# Side-chain requirements at a binding surface of RsfS

A binder to this surface of the bacterial ribosomal silencing factor RsfS must accommodate two kinds of chemistry. Exposed aspartates and backbone groups need water or polar partners, while neighbouring aliphatic and aromatic side chains favor burial. The designs considered here are variants of a helical minibinder of 93 residues. None has been made or assayed, and all structures and binding effects are computational predictions.

Target sequence: MNDTKILIEKIKEGIQEKKGKNIIIADLTSIEDTICKYFVICQGNSPSQVNAIVDSVKEFAREGADSKPTAIDGLRNAEWVAMDYSDVLVHVFLPEVRSFYNLEHLWADAKLTQIPDLD

Starting binder sequence: DDRFEKFIEDIKEDFRMLGKIRRKLKKMKNKKLDKKFNKLRSMAIKSLMRIMRAKMRGEDSEEVYEEIDKENEKLEKQIKKLYDEVVEEEKKQ

Computed backbone of the complex, before any changes:
Amino acid sequence: MNDTKILIEKIKEGIQEKKGKNIIIADLTSIEDTICKYFVICQGNSPSQVNAIVDSVKEFAREGADSKPTAIDGLRNAEWVAMDYSDVLVHVFLPEVRSFYNLEHLWADAKLTQIPDLD
Amino acid sequence: DDRFEKFIEDIKEDFRMLGKIRRKLKKMKNKKLDKKFNKLRSMAIKSLMRIMRAKMRGEDSEEVYEEIDKENEKLEKQIKKLYDEVVEEEKKQ
Repeated sequence: MNDTKILIEKIKEGIQEKKGKNIIIADLTSIEDTICKYFVICQGNSPSQVNAIVDSVKEFAREGADSKPTAIDGLRNAEWVAMDYSDVLVHVFLPEVRSFYNLEHLWADAKLTQIPDLD
Repeated sequence: DDRFEKFIEDIKEDFRMLGKIRRKLKKMKNKKLDKKFNKLRSMAIKSLMRIMRAKMRGEDSEEVYEEIDKENEKLEKQIKKLYDEVVEEEKKQ
């Protein structure tokens, strides 16, 4: 029973509720001196869908894990939104932006788990 | 030769320093320092996002490089200042 694992589950559910795709959980817990324990990375096909995913994640995290983000960046253009949940950093991308940055491989030692898409 | 690669590596070092601060803060239960940490982490994430967006858009003028250098230098200074504050608070324990 880990509060962070509960939060990650609710974030995943929020992404899936709005048809977010290609969800990857990057586990940084085996790496020393990191800014967080996990990245959760996903994509939406339009800025409108990215915004919907962000709103859904906020709702699910609040209702299911009593968690509010300490910061959100990138909402204006909704091409890459970062949501800071302290131990968990959520990244919601447009597909072409995600492909360019390859963020989930920024730390070579992160353990990556892909969550199968619901559809 | 890729200036954006250098900028990204500098931010990754800032992330490592913030990680050290985070580890110390977990032992302290200090809300004031926690708030400063959260703000600087958000600024570091925003800085990384700015650098990567500039790289994607091909914004490689000397003017853009100078702006990124200046912002990175300011961020690094603030992180080092927080580290010193956390170390000093740790000594009071």

Binder helix 1 runs along the target loop containing D33 and I35 and also reaches target L106 and W107. Helix 2 crosses the strands bearing target D73, W80 and D84, then meets target F100 and Y101. Each mutant is built from and compared with the reference, the best design up to that point. Substituted positions always belong to the binder.

## The periphery and the D33–I35 loop

The first mutant changes Y to K at position 65, and predicted binding is essentially unchanged. Neither side chain makes a persistent contact with the target from this position in helix 3. The starting design remains the reference.

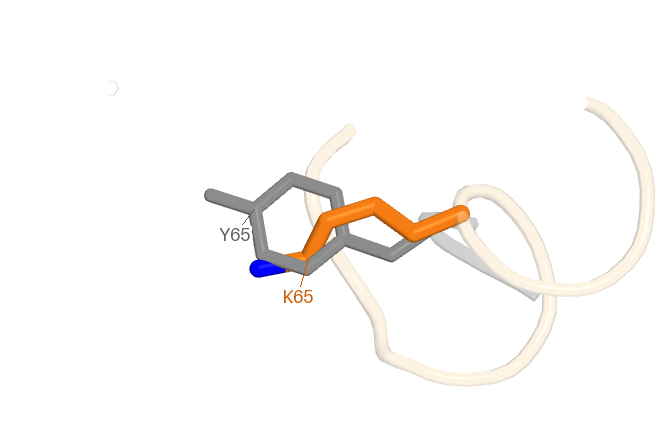
Y to K at position 65, with the old side chain gray and the new one orange; target residues, blue in these close-ups, are too distant to appear here. Throughout, dashed lines are the polar contacts of just the one model drawn; the text counts only contacts that most of the models share.

Substituting R to H at position 22 in helix 1 is predicted to be neutral. The arginine hydrogen-bonds to the backbone of target T34, rests against I35 and C36, and pairs with D87, but also lies near the positive charge of target K37. Histidine keeps none of these contacts, suggesting that their benefits and costs roughly cancel.

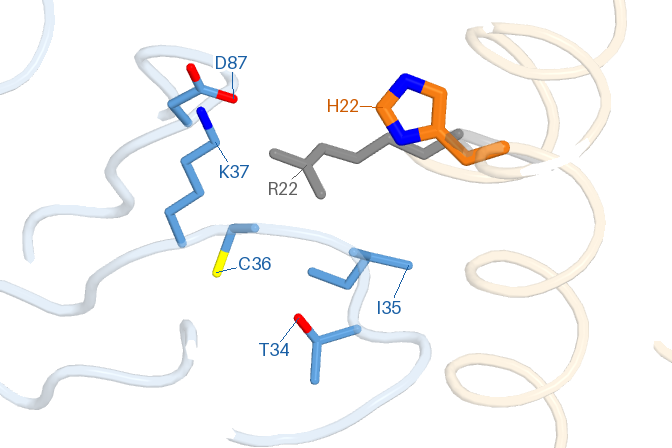
R to H at position 22, with target T34, I35, C36, K37 and D87.

With K to R at position 20, computed binding stays level. Both residues lie against target D33, and arginine adds a salt bridge, while binder K26 no longer sits near target K37. Exposed ion pairs compete with water, which may explain the lack of benefit.

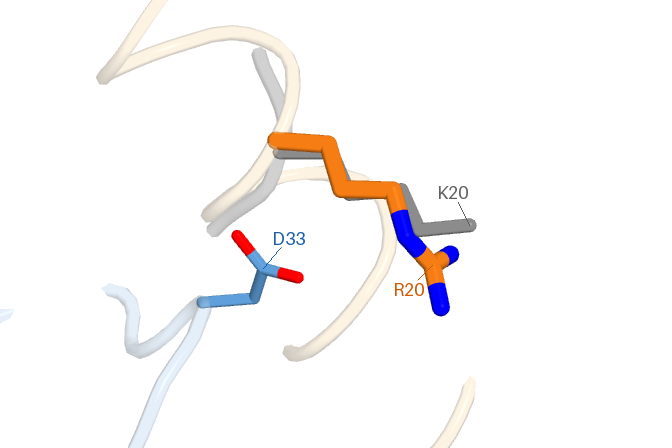
K to R at position 20, with target D33.

Combining N to Q at position 38 with R to W at position 41 lowers predicted affinity. Position 38 only grazes the target in either form. R41, in helix 2, hydrogen-bonds to the backbones of target I35 and S86 and forms a salt bridge with D84; tryptophan offers only packing against I35, D84 and L89. Binder I45 also loses target L89, and binder M56 loses target Y101. Covering an aspartate without a polar partner is a plausible cost, although the substitutions are not separated.

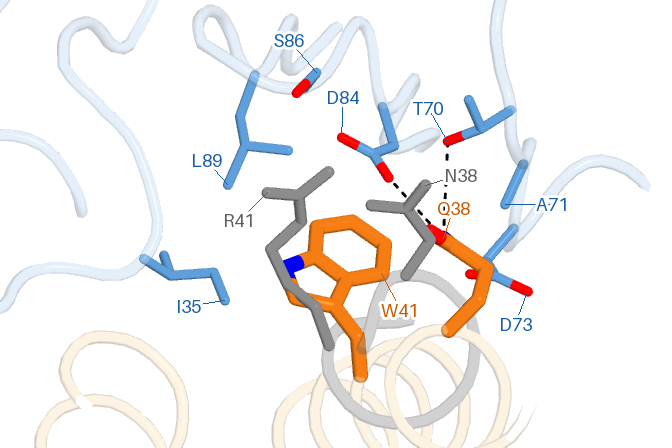
N to Q at position 38 and R to W at position 41, with target residues including I35, T70, D84, S86 and L89.

The change of R to K at position 23 is predicted to be tolerated. Lysine preserves the salt bridge to target D33, so either basic side chain appears to serve.

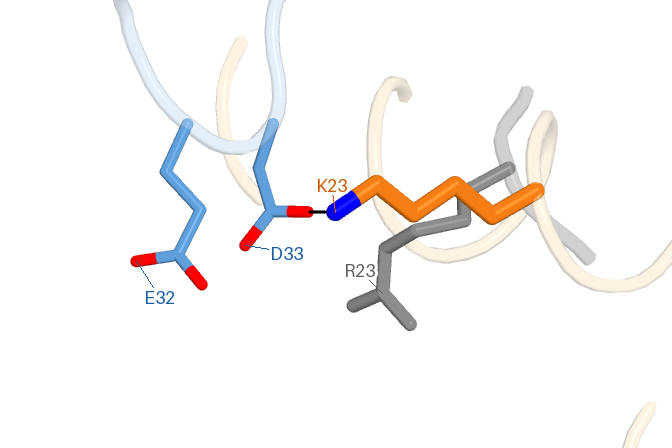
R to K at position 23, with target E32 and D33.

Predicted binding is greatly reduced by R to P at position 16. The arginine only brushes target D33, yet the mutant cannot be placed reliably on the target. Proline lacks a backbone NH and probably disrupts helix 1.

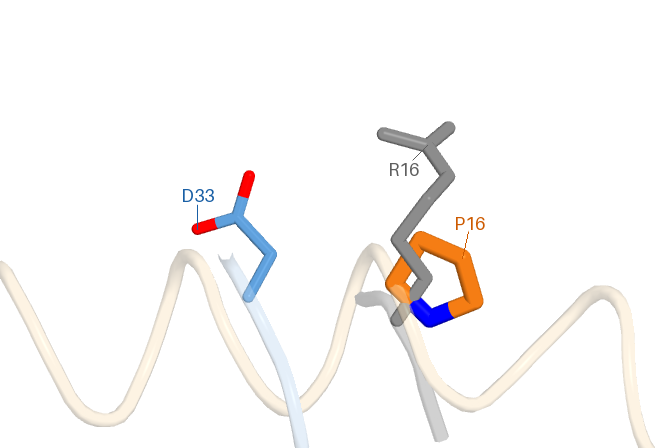
R to P at position 16, with target D33.

## The central sheet and its flanking loops

A mutant pairing R to Q at position 22 with M to N at position 49 is predicted to be severely damaging. No reliable complex emerges. In the reference, M49 extends from helix 2 across target D73, W80 and A82, a surface that short, polar asparagine would cover poorly. Since R22 has already proved replaceable, position 49 is the likelier cause, but this remains an inference.

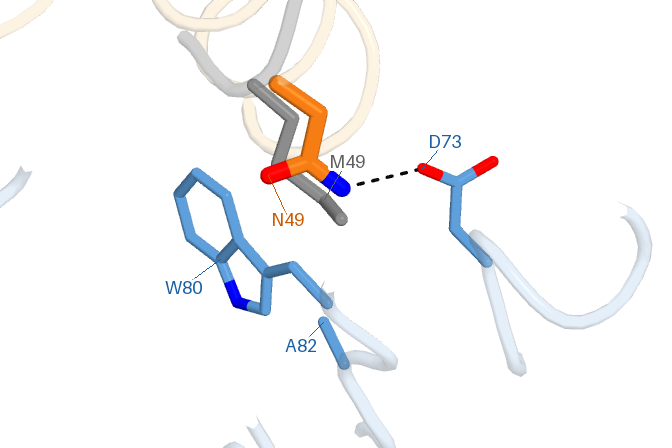
M to N at position 49, with target D73, W80 and A82.

Computed binding goes down with G to V at position 19. Glycine makes only glancing contact with target D33, T34 and I35, whereas valine presses against them, and binder K20 loses its contact with D33. Helix 1 may need to approach this loop more closely than a branched side chain allows.

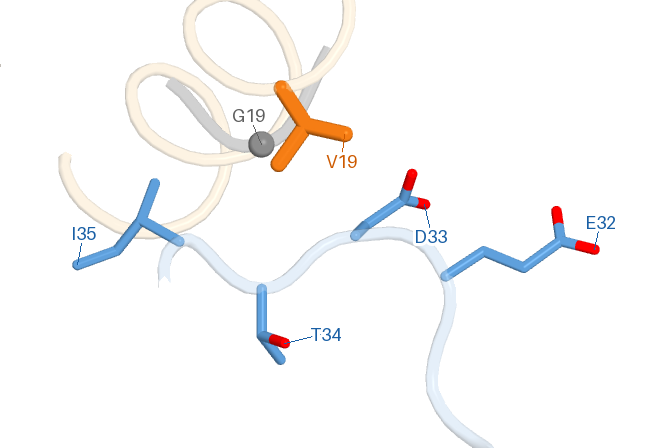
G to V at position 19, with target E32, D33, T34 and I35.

Changing M to P at position 49 is predicted to be deleterious. Proline retains target W80 but no longer reaches D73 or A82, and binder R53 loses its hydrogen bonds to target W80 and Y101. Although binder L48 gains contact with W80, a shorter side chain and a distorted helix probably outweigh this.

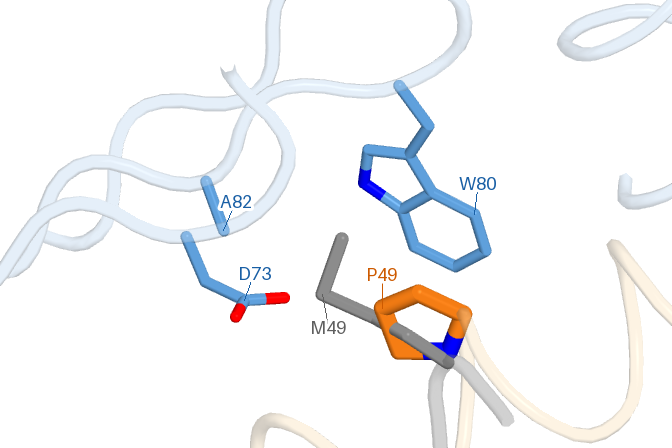
M to P at position 49, with target D73, W80 and A82.

Together, K to W at position 20 and R to H at position 41 leave predicted affinity about the same. Tryptophan lies against target D33, as lysine does. Histidine hydrogen-bonds to target D84 and the I35 backbone, and additional packing appears at target D84, L106 and W107. Comparison with the W41 mutant suggests that polar pairing matters more here than a full positive charge, though both mutants carry a second substitution.

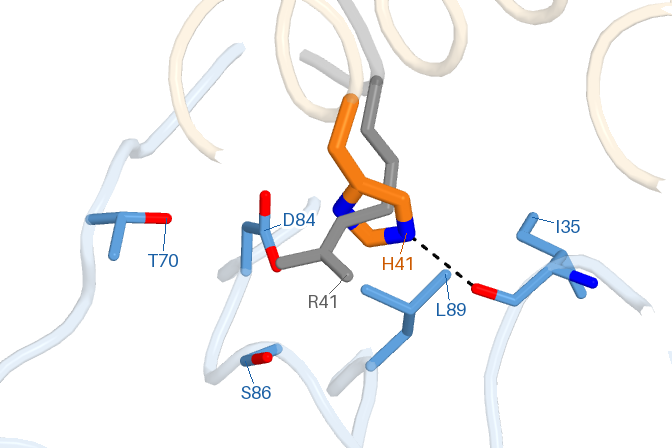
R to H at position 41, with target I35, T70, D84, S86 and L89.

For K to I at position 46 in helix 2, predicted binding is unchanged. Both side chains rest on target D73, so the charge seems dispensable in this background. Binder R41 loses its hydrogen bonds to the backbones of target I35 and S86 without evident penalty.

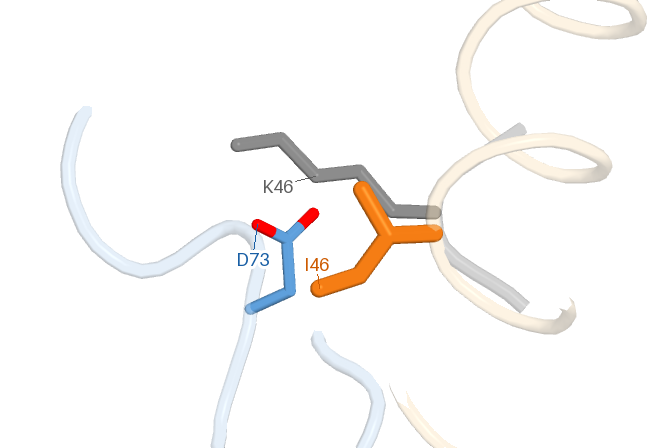
K to I at position 46, with target D73.

## The aromatic patch and the I35 contact

Predicted affinity is lower when G to Y at position 19 accompanies M to Y at position 52. Y52 preserves methionine's contacts with target W80 and Y101. Y19 reaches target E32, while contact with target D33 shifts from binder K20 and R23 to R16. Crowding at position 19 would agree with the valine result, but a cost at position 52 cannot be excluded.

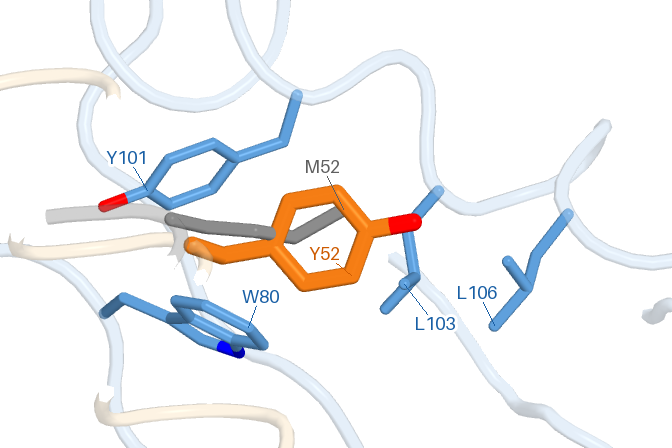
M to Y at position 52, with target W80, Y101, L103 and L106.

Introducing F to D at position 15 and M to E at position 56 reduces predicted binding. F15 bridges target I35 and W107; aspartate stays against I35 and hydrogen-bonds to its backbone, but loses W107. Glutamate retains target F100 and Y101 but loses V97. Both substitutions put a carboxylate against nonpolar surface, and either could be responsible.

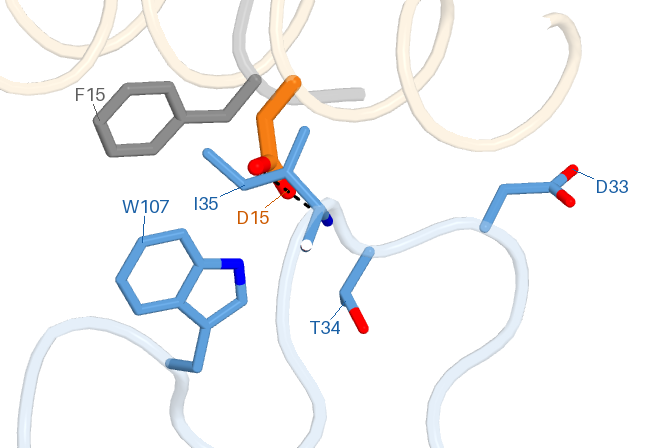
F to D at position 15, with target D33, T34, I35 and W107.

With F to Y at position 37 in helix 2, computed binding goes up. Phenylalanine has no persistent target contact, and tyrosine just reaches target I35. Its hydroxyl may suit the loop's exposed backbone, but so slight a contact does not establish the cause. This mutant becomes the reference.

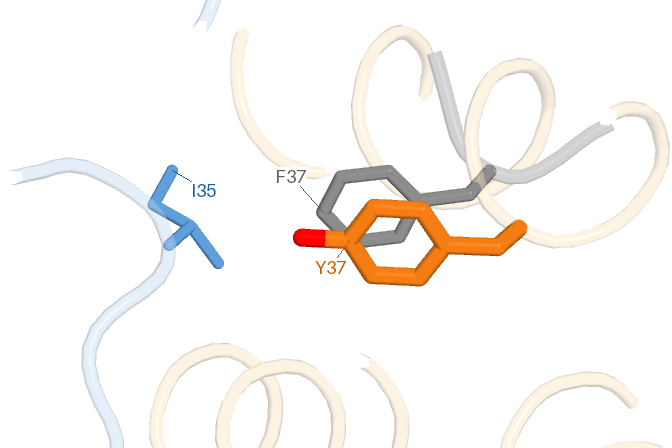
F to Y at position 37, with target I35.

## Charged positions around the interface

Reversing a charge, K to E at position 80, is predicted to be neutral. As at position 65, neither residue engages the target from helix 3, and the reference is retained.

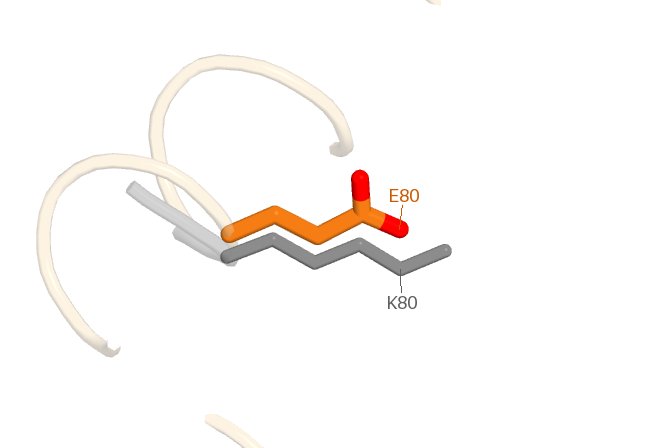
K to E at position 80, with no target residue near enough to be drawn.

The substitution K to E at position 12 leaves computed binding about level. From helix 1, lysine hydrogen-bonds to the backbone of target L106 and lies against L106 and W107; glutamate keeps only the L106 packing. New hydrogen bonds from binder R22 and Y37 to the backbones of target T34 and I35, respectively, may compensate. K12 is kept.

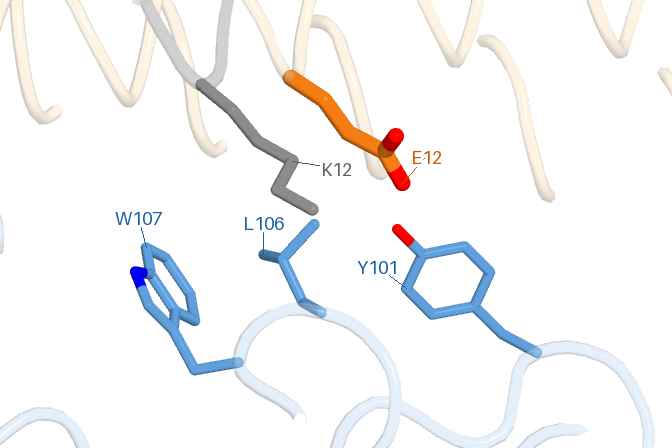
K to E at position 12, with target Y101, L106 and W107.

Predicted affinity is much higher with R to G at position 22. In the current reference, arginine pairs with target D87 but sits near K37. Glycine contacts neither, yet binder K26 takes over the D87 salt bridge, binder F15 forms a backbone-to-backbone hydrogen bond with target I35, and binder R16 settles against target D33. Removing bulk may let helix 1 seat better. Charge removal alone seems insufficient, since histidine gave no predicted gain, albeit before Y37 was present. The new reference carries Y37 and G22.

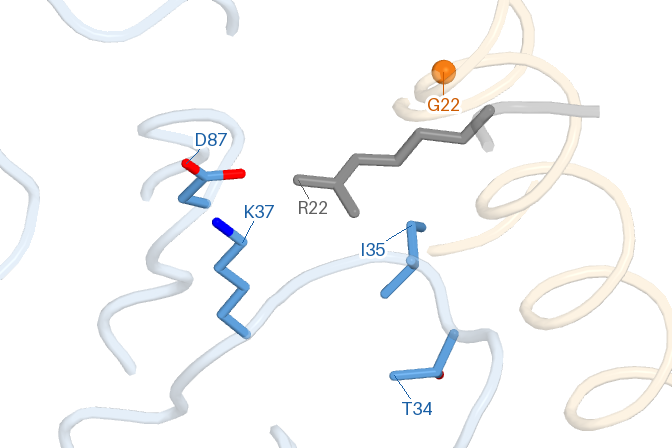
R to G at position 22, with target T34, I35, K37 and D87.

Substituting K to V at position 12 is predicted to be strongly deleterious. Valine still touches target L106, but loses W107 and the backbone hydrogen bond. The contacts just gained by binder F15, R16 and K26 also disappear. Glutamate gave up the same local contacts without predicted harm in the earlier background, so valine's short, branched shape or a greater reliance on K12 in the G22 design may be responsible.

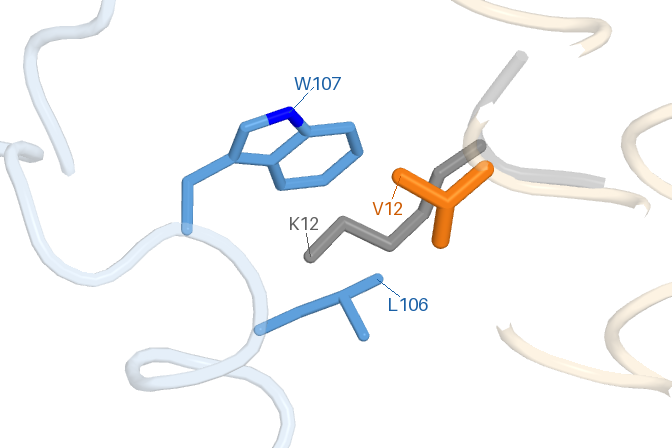
K to V at position 12, with target L106 and W107.

Predicted binding is improved by R to H at position 53 together with R to H at position 57. By this stage, R53 only skims target G74, W80 and Y101, and position 57 has no lasting contact with either side chain. H53 hydrogen-bonds through its backbone to target Y101, while binder L48 and M49 gain packing on target W80 and G74, respectively; binder L18 and I45 lose target I35 and D84. Shorter side chains may let this end of helix 2 fit more closely, but neither substitution can be credited alone. Both are carried forward.

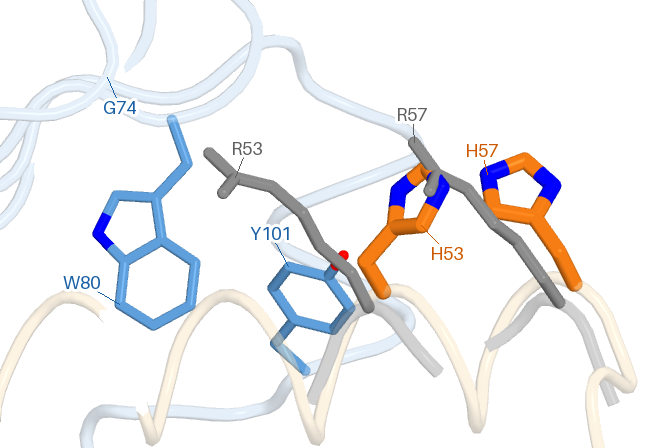
R to H at positions 53 and 57, with target G74, W80 and Y101.

## What the RsfS surface asks of a binder

The best design overall carries G22, Y37, H53 and H57. Its interface is modelled with confidence, and its predicted binding is far better than that of the starting design.

Final binder sequence: DDRFEKFIEDIKEDFRMLGKIGRKLKKMKNKKLDKKYNKLRSMAIKSLMRIMHAKMHGEDSEEVYEEIDKENEKLEKQIKKLYDEVVEEEKKQ

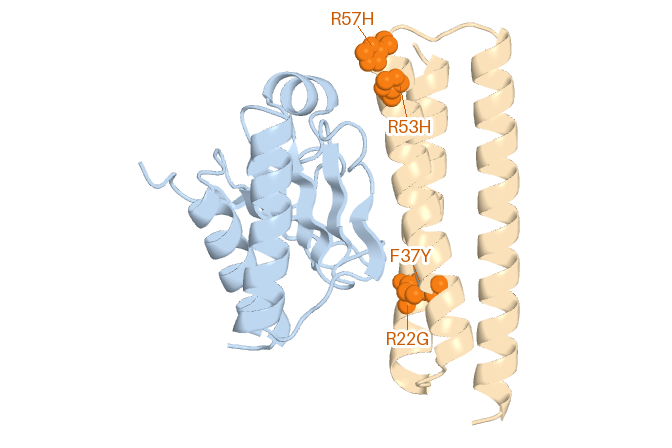
The final complex, with the target pale blue, the binder pale orange and side chains that differ from the start as orange spheres.

The predictions favor a nonpolar core, with binder F15 against target I35 and W107, I45 against I35 and L89, and L48, M49, M52 and M56 covering the surface from target W80 to Y101. Support from substitutions is clearest for a long hydrophobic side chain at position 49; positions 15, 52 and 56 were changed only in double mutants.

Around this core, they favor a hydrogen-bonding residue at position 41 facing target D84, lysine at position 12 beside target L106, and glycine at positions 19 and 22, where helix 1 meets the D33–I35 loop. Tyrosine at position 37 and the histidine pair at 53 and 57 are also favored, for less certain reasons. Basic residues at positions 23 and 26 pair with target D33 and D87, while positions 20, 46, 65 and 80 tolerate the alternatives tried.

The predictions argue against proline within the contact helices, bulk at position 19, valine at position 12, and short polar or acidic residues in the nonpolar core. Additional contacts do not by themselves raise predicted affinity, and the fit of each helix against the target appears to matter more.